The target is the bacterial pyridoxal phosphate homeostasis protein.

Target sequence: MVDIATNLQRVRERIAAAAERVGRDPAEVTLVAVTKTHPPEVIRAAYELGLRHFGENRVEEAAGKVGELPEDITWHMVGHLQSRKAAPAVDLFDIVHSVDRVKLARRLDRFCAARDRTMPVLLEVNVSGEASKYGFPIADRDTLEAAIAEILTLPHVRIEGLMTMAPIVADPEDARPVFRGLRELRDALATRFPQVEWRHLSMGMTDDFEVAIEEGATIVRIGRAIFGPRGTR

Starting nanobody, numbered sequentially along the chain: EVQLVESGGGLVQPGGSLTLSCAASGSTHSIRAMAWYRQAPGKKRELVAGIKTVGSPSYMDSVKGRFTISRDNAKNSVYLQMNSLRAEDTAVYYCAAITPGFPPRRYWGQGTLVTVSS

Co-folded model of the target and the binder:
Amino acid sequence: MVDIATNLQRVRERIAAAAERVGRDPAEVTLVAVTKTHPPEVIRAAYELGLRHFGENRVEEAAGKVGELPEDITWHMVGHLQSRKAAPAVDLFDIVHSVDRVKLARRLDRFCAARDRTMPVLLEVNVSGEASKYGFPIADRDTLEAAIAEILTLPHVRIEGLMTMAPIVADPEDARPVFRGLRELRDALATRFPQVEWRHLSMGMTDDFEVAIEEGATIVRIGRAIFGPRGTR
Amino acid sequence: EVQLVESGGGLVQPGGSLTLSCAASGSTHSIRAMAWYRQAPGKKRELVAGIKTVGSPSYMDSVKGRFTISRDNAKNSVYLQMNSLRAEDTAVYYCAAITPGFPPRRYWGQGTLVTVSS
């Protein structure tokens, strides 16, 4: 039997300890509970324990859940988002972490305009090359900066930071260079594009979030450590 | 850019009924949900009932079967029908409108007092 209350308390303590080790306020870190493969009743149990940020990887799965859950949840799109699913994503999500191309940003902008809203987005960057085939390649700075310049012309999309996926490693310290690389990129982009508020670094998951926090993560995406190792994936 | 005006609070005996109303104005097209919260003395504000653009209305467990939330889209208004009122339902009730974002923006009314006295 998975004890979500105990798991969540342990995760909160680990977040606080990691932030304090580097002189950060733990409140700077937003815990996004990743809910892929979990039904609404499991998510409601976590909600009753005080969680208000939940992340989904797939639009179709989220569509079956969002309507069954309390209205004050912040829903994060943390998985790869196909351009053809931009319209339903705008209806379901408060923020998209996974923008990795201008075409997707333009579609989000169009559907947000129709709904009189603005979509906060994080740009997904591929730092390691091993964790995902998605994301702007970090080594191609010129392409990323050109994309940012284009996205900044879109009135209904607002860049608020960066996201990355680290590779699976046996020692979480081996993910540290990936997280540091994303933070250093954010800092460089802030100099280049000072009109953007580079608020967020979305990085760090179940096996490496402490290291990510030490390197400046503001959003950690945690599933297994809260909900247990089993799902219907 | 969303303004909310609540009405309908008052003093009622246990077992009685009240209807709360909330009218929204301003940028109402962007609202993804409206909700009623309540705050009893010394307690945190808590979600009582909500109604979304998509999905079913939601209710906290203690009011299920007694309270009904409804929406009149033509008037940009939501209502909370409260039946079988109990002393524990005494609180200031707040209407909220939720617009998407990170963090989502919540717009609040000024609140309307419901007192259930035995």

Every structure and effect on binding described here is computed, not measured.

The first round changes the nanobody's valine 54 to tyrosine, and the variant scores below the starting design, which remains the parent. Val54, in CDR2, only grazes the target's Gly67. The tyrosine variant cannot be placed reliably on the target, so its contacts offer no explanation.

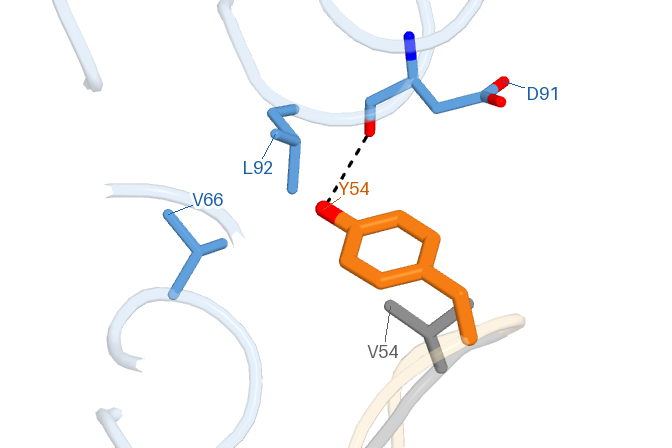
Valine 54 to tyrosine, with the old side chain in gray, the new one in orange, and target residues Val66, Asp91 and Leu92 in blue. Dashes in these pictures mark polar contacts in a single prediction; the text goes by what most predictions agree on, which may be fewer bonds.

Changing lysine 52 to histidine gives a far poorer predicted binder. In the parent, this CDR2 lysine lies against the target's Gly67, forms a salt bridge with Glu71 and donates a hydrogen bond to the backbone of Leu69. The variant has no dependable model, but histidine is shorter and mostly uncharged at neutral pH, so it probably cannot sustain these interactions.

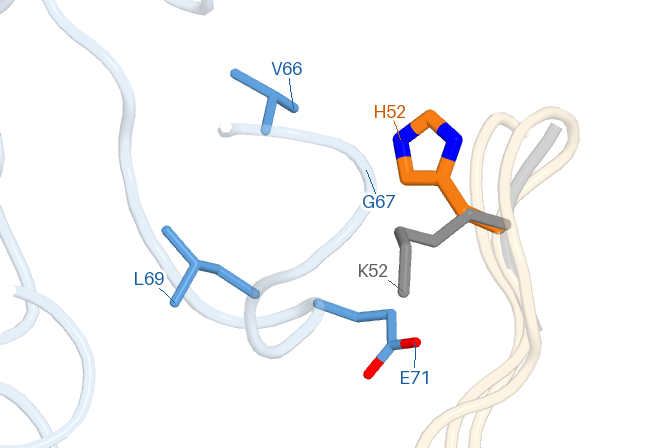
Lysine 52 to histidine, overlaid on the parent's pose, with target residues Val66, Gly67, Leu69 and Glu71.

In CDR3, the edit of phenylalanine 102 to leucine is expected to hurt greatly. Phe102 rests among the target's His53, His76, Ile95, Pro120, His200 and Ile219, most of them on strands. How the variant would sit is uncertain, but a smaller side chain with no flat ring likely covers this patch less well.

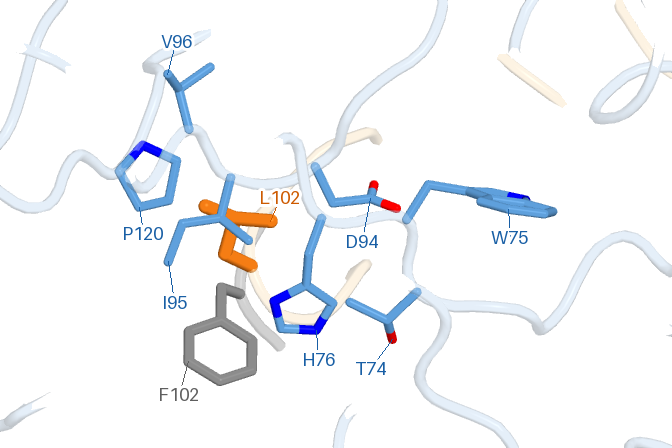
Phenylalanine 102 to leucine, overlaid on the parent's pose, near target residues Thr74, His76, Ile95 and Pro120.

The next round changes phenylalanine 102 to isoleucine, which scores far below the parent. Again no trustworthy arrangement emerges. Isoleucine and leucine are both strongly hydrophobic, so together they suggest that the site needs shape or aromatic character as well as a nonpolar surface.

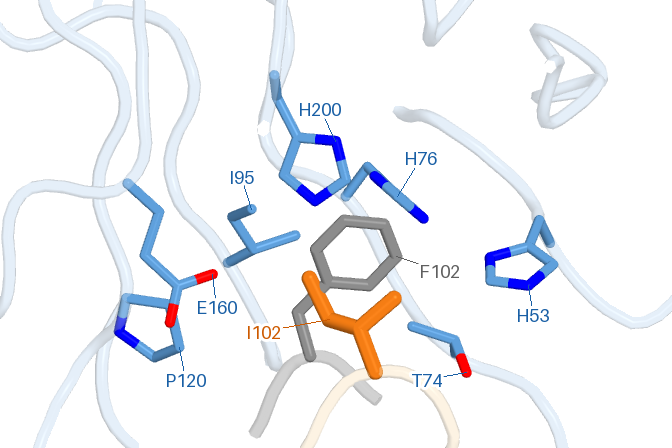
Phenylalanine 102 to isoleucine, among target residues His53, His76, Ile95, Pro120 and His200.

With the edit of lysine 52 to arginine, the nanobody is predicted to bind better. Where lysine bonds to the target's Leu69 backbone and pairs with Glu71, arginine hydrogen-bonds to the backbone of Val66 and Pro70 and lies against Val66 and Glu71. Its guanidinium group keeps the positive charge and spreads hydrogen-bond donors over a wider edge, which plausibly suits this run of carbonyls at the end of a helix. This variant becomes the parent.

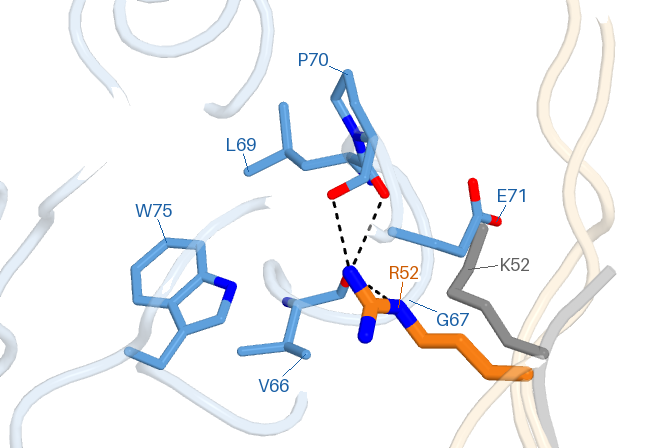
Lysine 52 to arginine, beside target residues Val66, Gly67, Leu69, Pro70 and Glu71.

Changing serine 58 to valine, in CDR2, is expected to hurt a great deal. The serine hydrogen-bonds to the target's Glu71, whereas valine has no hydroxyl and leans on Leu69 instead. The new nonpolar contact appears to be a poor exchange for a bond to the glutamate.

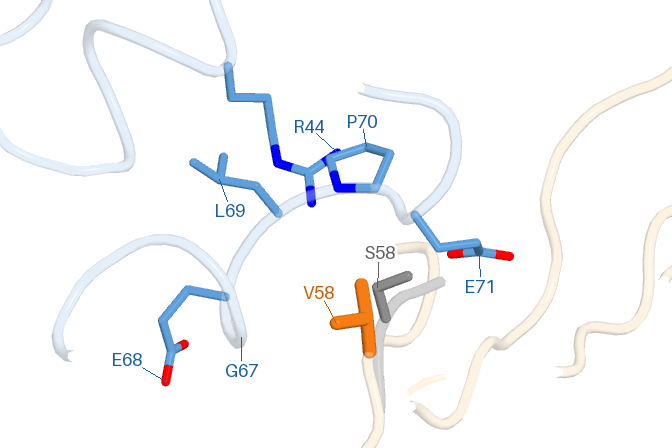
Serine 58 to valine, with target residues Arg44, Glu68, Leu69 and Glu71.

The CDR1 edit of arginine 32 to asparagine yields a much poorer predicted binder. Arg32 forms a salt bridge with the target's Asp94 and hydrogen-bonds to the backbone of Glu71 and Ile73. Asparagine makes no lasting contact with the target. Although polar, it lacks the charge and presumably the reach to link these residues.

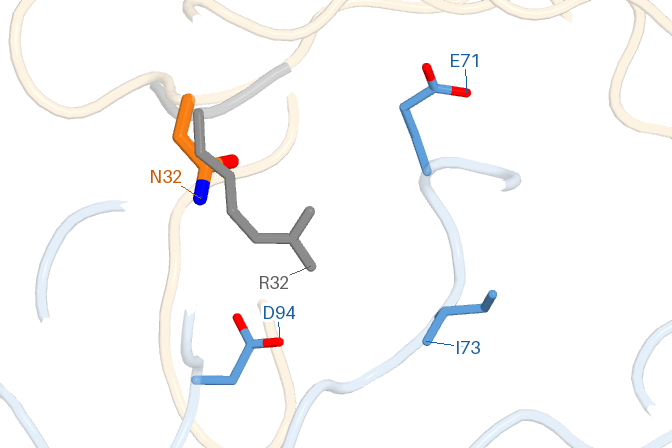
Arginine 32 to asparagine, with target residues Glu71, Ile73 and Asp94.

The next round changes arginine 106 to glutamine, in CDR3, and the variant scores above the parent. Either side chain only brushes the target's Asp72, so the local contacts do not explain the gain. Elsewhere, the binder's Arg52 acquires a salt bridge with Glu71, and its Phe102 meets the target's Thr30, which suggests an indirect effect on how the nanobody sits. Gln106 is carried forward with Arg52.

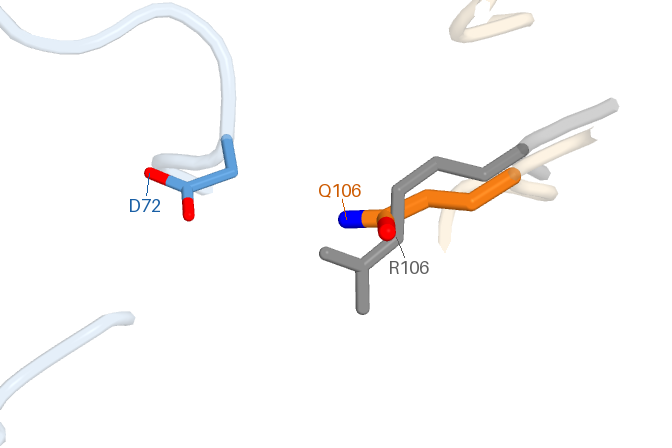
Arginine 106 to glutamine, near target residue Asp72.

After the edit of phenylalanine 102 to tryptophan, the nanobody is predicted to bind far worse. The indole touches the same target residues as the phenyl ring: Thr30, His53, His76, Ile95, His200 and Ile219. However, the binder's Arg52 loses a hydrogen bond that it makes in this parent to the backbone of the target's Leu69. The bulkier ring may fit only by displacing other parts of the interface.

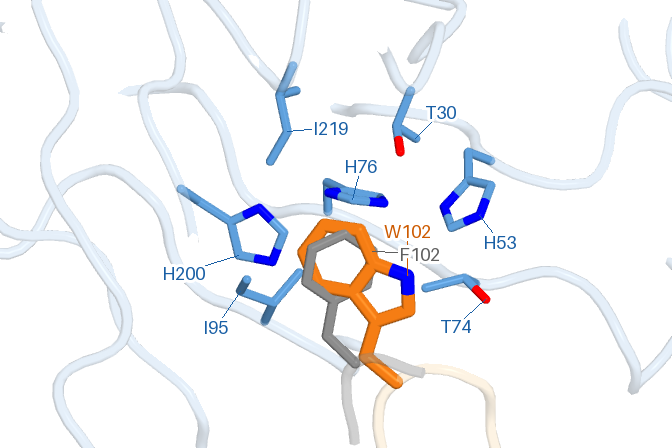
Phenylalanine 102 to tryptophan, among target residues Thr30, His53, His76, Ile95, His200 and Ile219.

In CDR2, changing proline 57 to threonine is expected to help. Proline has no persistent contact with the target, and threonine only skims Gly67, Glu68 and Glu71. The larger changes lie elsewhere in the binder: Ser56 settles against the target's Gly67, and the backbones of Ser58 and Gly101 gain hydrogen bonds to Glu71 and Asp94, respectively. Removing proline's constraint on the backbone may let the loop fit more closely. Thr57 joins the parent.

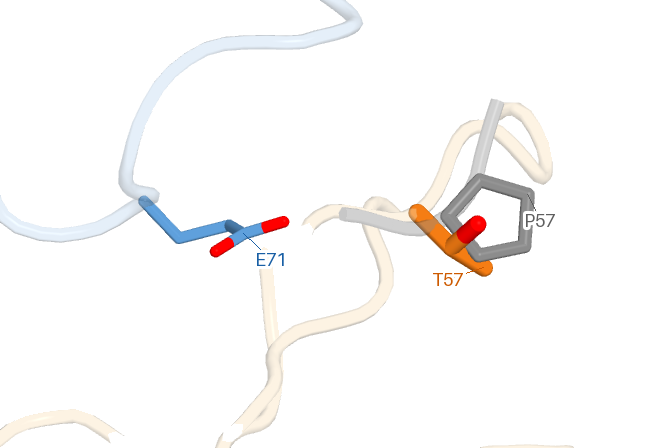
Proline 57 to threonine, near target residue Glu71.

The edit of phenylalanine 102 to leucine is repeated on this new parent and scores far below it. Leucine keeps the contact with the target's Ile95 but loses His53, His76, Pro120, His200 and Ile219, and the bond from the binder's Gly101 to Asp94 disappears. This supports the earlier inference that leucine cannot span the patch.

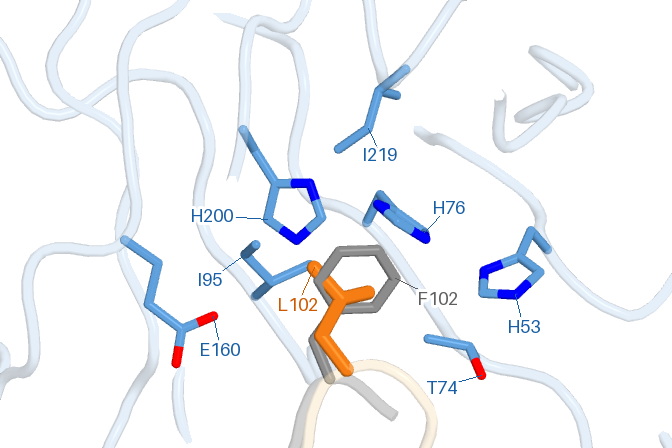
Phenylalanine 102 to leucine, with target residues His53, His76, Ile95, His200 and Ile219.

Changing phenylalanine 102 to tyrosine leaves predicted binding about the same. Tyrosine retains the ring's contacts and adds the target's Thr74. The binder's Pro104 comes against the target's Asp94, while Gly101 loses its backbone bond to that residue. A six-membered aromatic ring seems to be what matters, with the hydroxyl merely tolerated. The parent keeps Phe102.

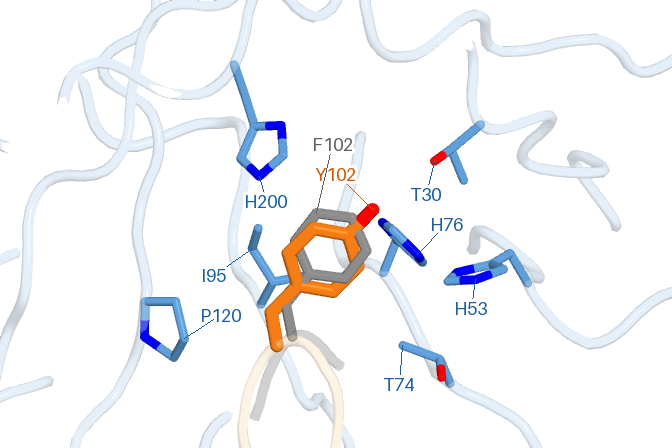
Phenylalanine 102 to tyrosine, among target residues His53, Thr74, His76, Ile95, Pro120 and His200.

The next round changes arginine 52 to aspartate and produces a far poorer predicted binder. By now Arg52 hydrogen-bonds to the target's backbone at Val66, Gly67, Leu69 and Pro70, besides pairing with Glu71. The variant's position on the target is unresolved. A short carboxylate cannot donate those bonds, however, and would probably be repelled by the glutamate.

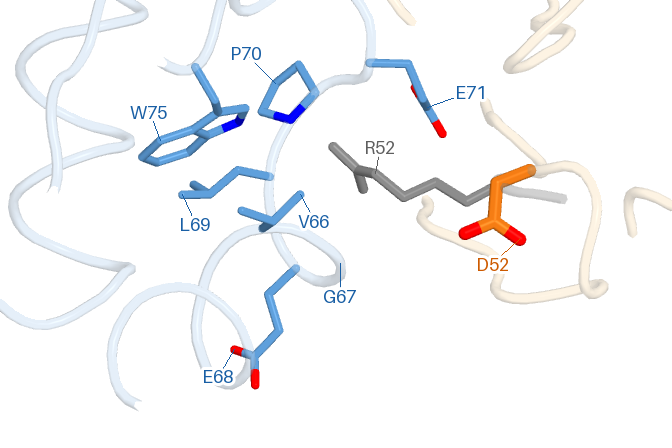
Arginine 52 to aspartate, beside target residues Val66 through Glu71.

The edit of serine 58 to aspartate is expected to hurt severely. Ser58 bonds to the target's Glu71 through both backbone and side chain. Aspartate forms a salt bridge with the target's Arg44 and touches Glu68 and Leu69, but it puts a negative charge close to Glu71. The binder also loses the bond from Arg52 to Pro70 and the contacts of Ile98 with Asp72 and Phe102 with Pro120. Repulsion probably contributes, though the result with neutral valine suggests that serine's small size and hydroxyl matter in themselves.

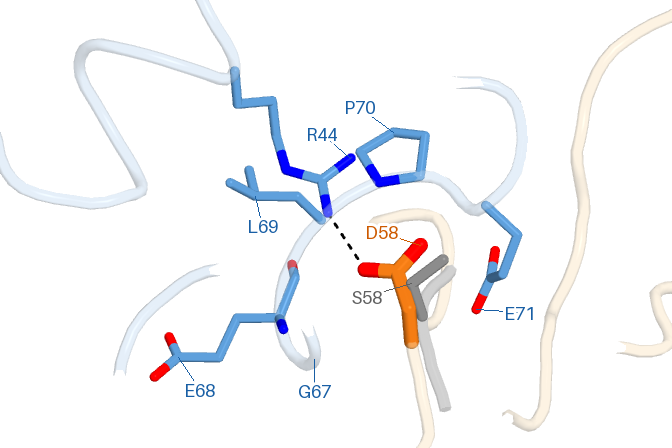
Serine 58 to aspartate, with target residues Arg44, Glu68, Leu69 and Glu71.

Changing serine 56 to threonine gives a variant predicted to bind much worse. This CDR2 serine sits against the target's Gly67 and hydrogen-bonds to its backbone. Threonine keeps the hydroxyl but adds a methyl group, for which so close an approach may leave no room. Without a reliable model of the variant, that explanation is tentative.

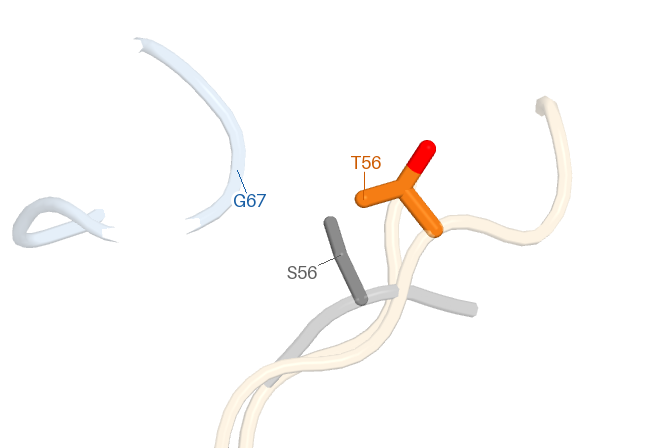
Serine 56 to threonine, next to target residue Gly67.

In CDR3, the edit of proline 100 to leucine scores far below the parent. Both residues lie against the target's Arg117. With leucine, the binder's Phe102 gains contact with Thr74 and its Gly101 loses the bond to Asp94, but similar shifts accompany Tyr102 at no evident cost. The contacts therefore leave the drop unexplained, although proline's rigidity may help shape this loop.

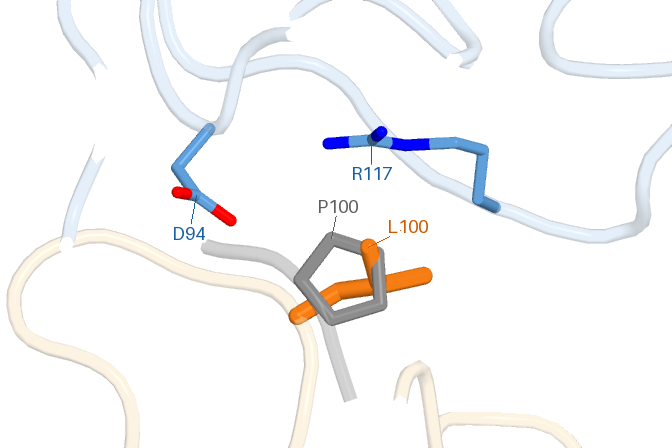
Proline 100 to leucine, with target residues Asp94 and Arg117.

Changing serine 30 to glutamate, in CDR1, is expected to hurt greatly. Serine makes only glancing contact with the target's Arg115 and Asp116, and glutamate with Asp116 alone. Farther away, the binder's Arg52 loses its bond to Pro70, and Ser58 its backbone bond to Glu71. An added negative charge near Asp116 may shift the nanobody enough to loosen CDR2.

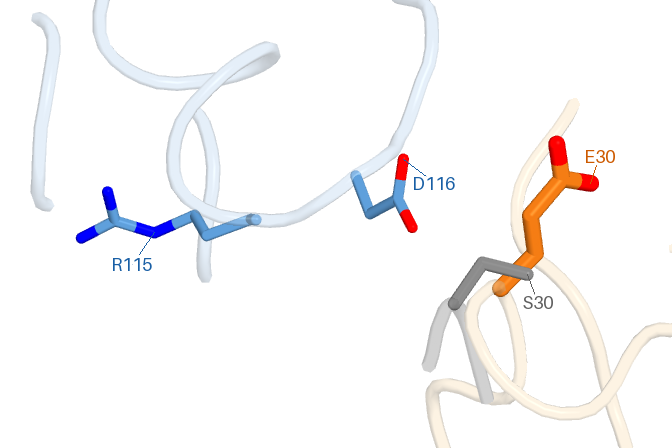
Serine 30 to glutamate, near target residues Arg115 and Asp116.

The best design of the series combines lysine 52 to arginine, proline 57 to threonine and arginine 106 to glutamine. It scores far above the starting nanobody, and its interface is modelled with confidence.

Final sequence: EVQLVESGGGLVQPGGSLTLSCAASGSTHSIRAMAWYRQAPGKKRELVAGIRTVGSTSYMDSVKGRFTISRDNAKNSVYLQMNSLRAEDTAVYYCAAITPGFPPRQYWGQGTLVTVSS

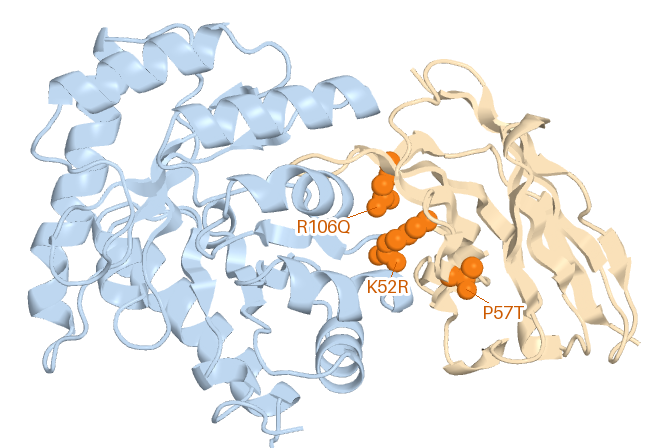
The whole final complex, with the target in pale blue, the binder in pale orange, and Arg52, Thr57 and Gln106 as orange spheres.

Against this target, the predictions favor a binder that offers hydrogen-bond donors and well-placed positive charge to the stretch from Val66 to Ile73, above all Glu71. Binder positions 32 and 52 do best with arginine, which reaches both backbone carbonyls and acidic side chains, Asp94 and Glu71 respectively. Positions 56 and 58 favor serine, with threonine preferred to proline between them. Positive charge is not preferred everywhere, since glutamine outscores arginine at the peripheral position 106.

On the target's strands, the predictions favor phenylalanine or tyrosine at binder position 102, with proline retained at 100. They count against leucine, isoleucine or tryptophan at 102, shorter side chains without positive charge at 32 and 52, beta-branched replacements for the serines at 56 and 58, tyrosine at 54, and acidic residues at 30, 52 and 58, where the target already presents negative charge.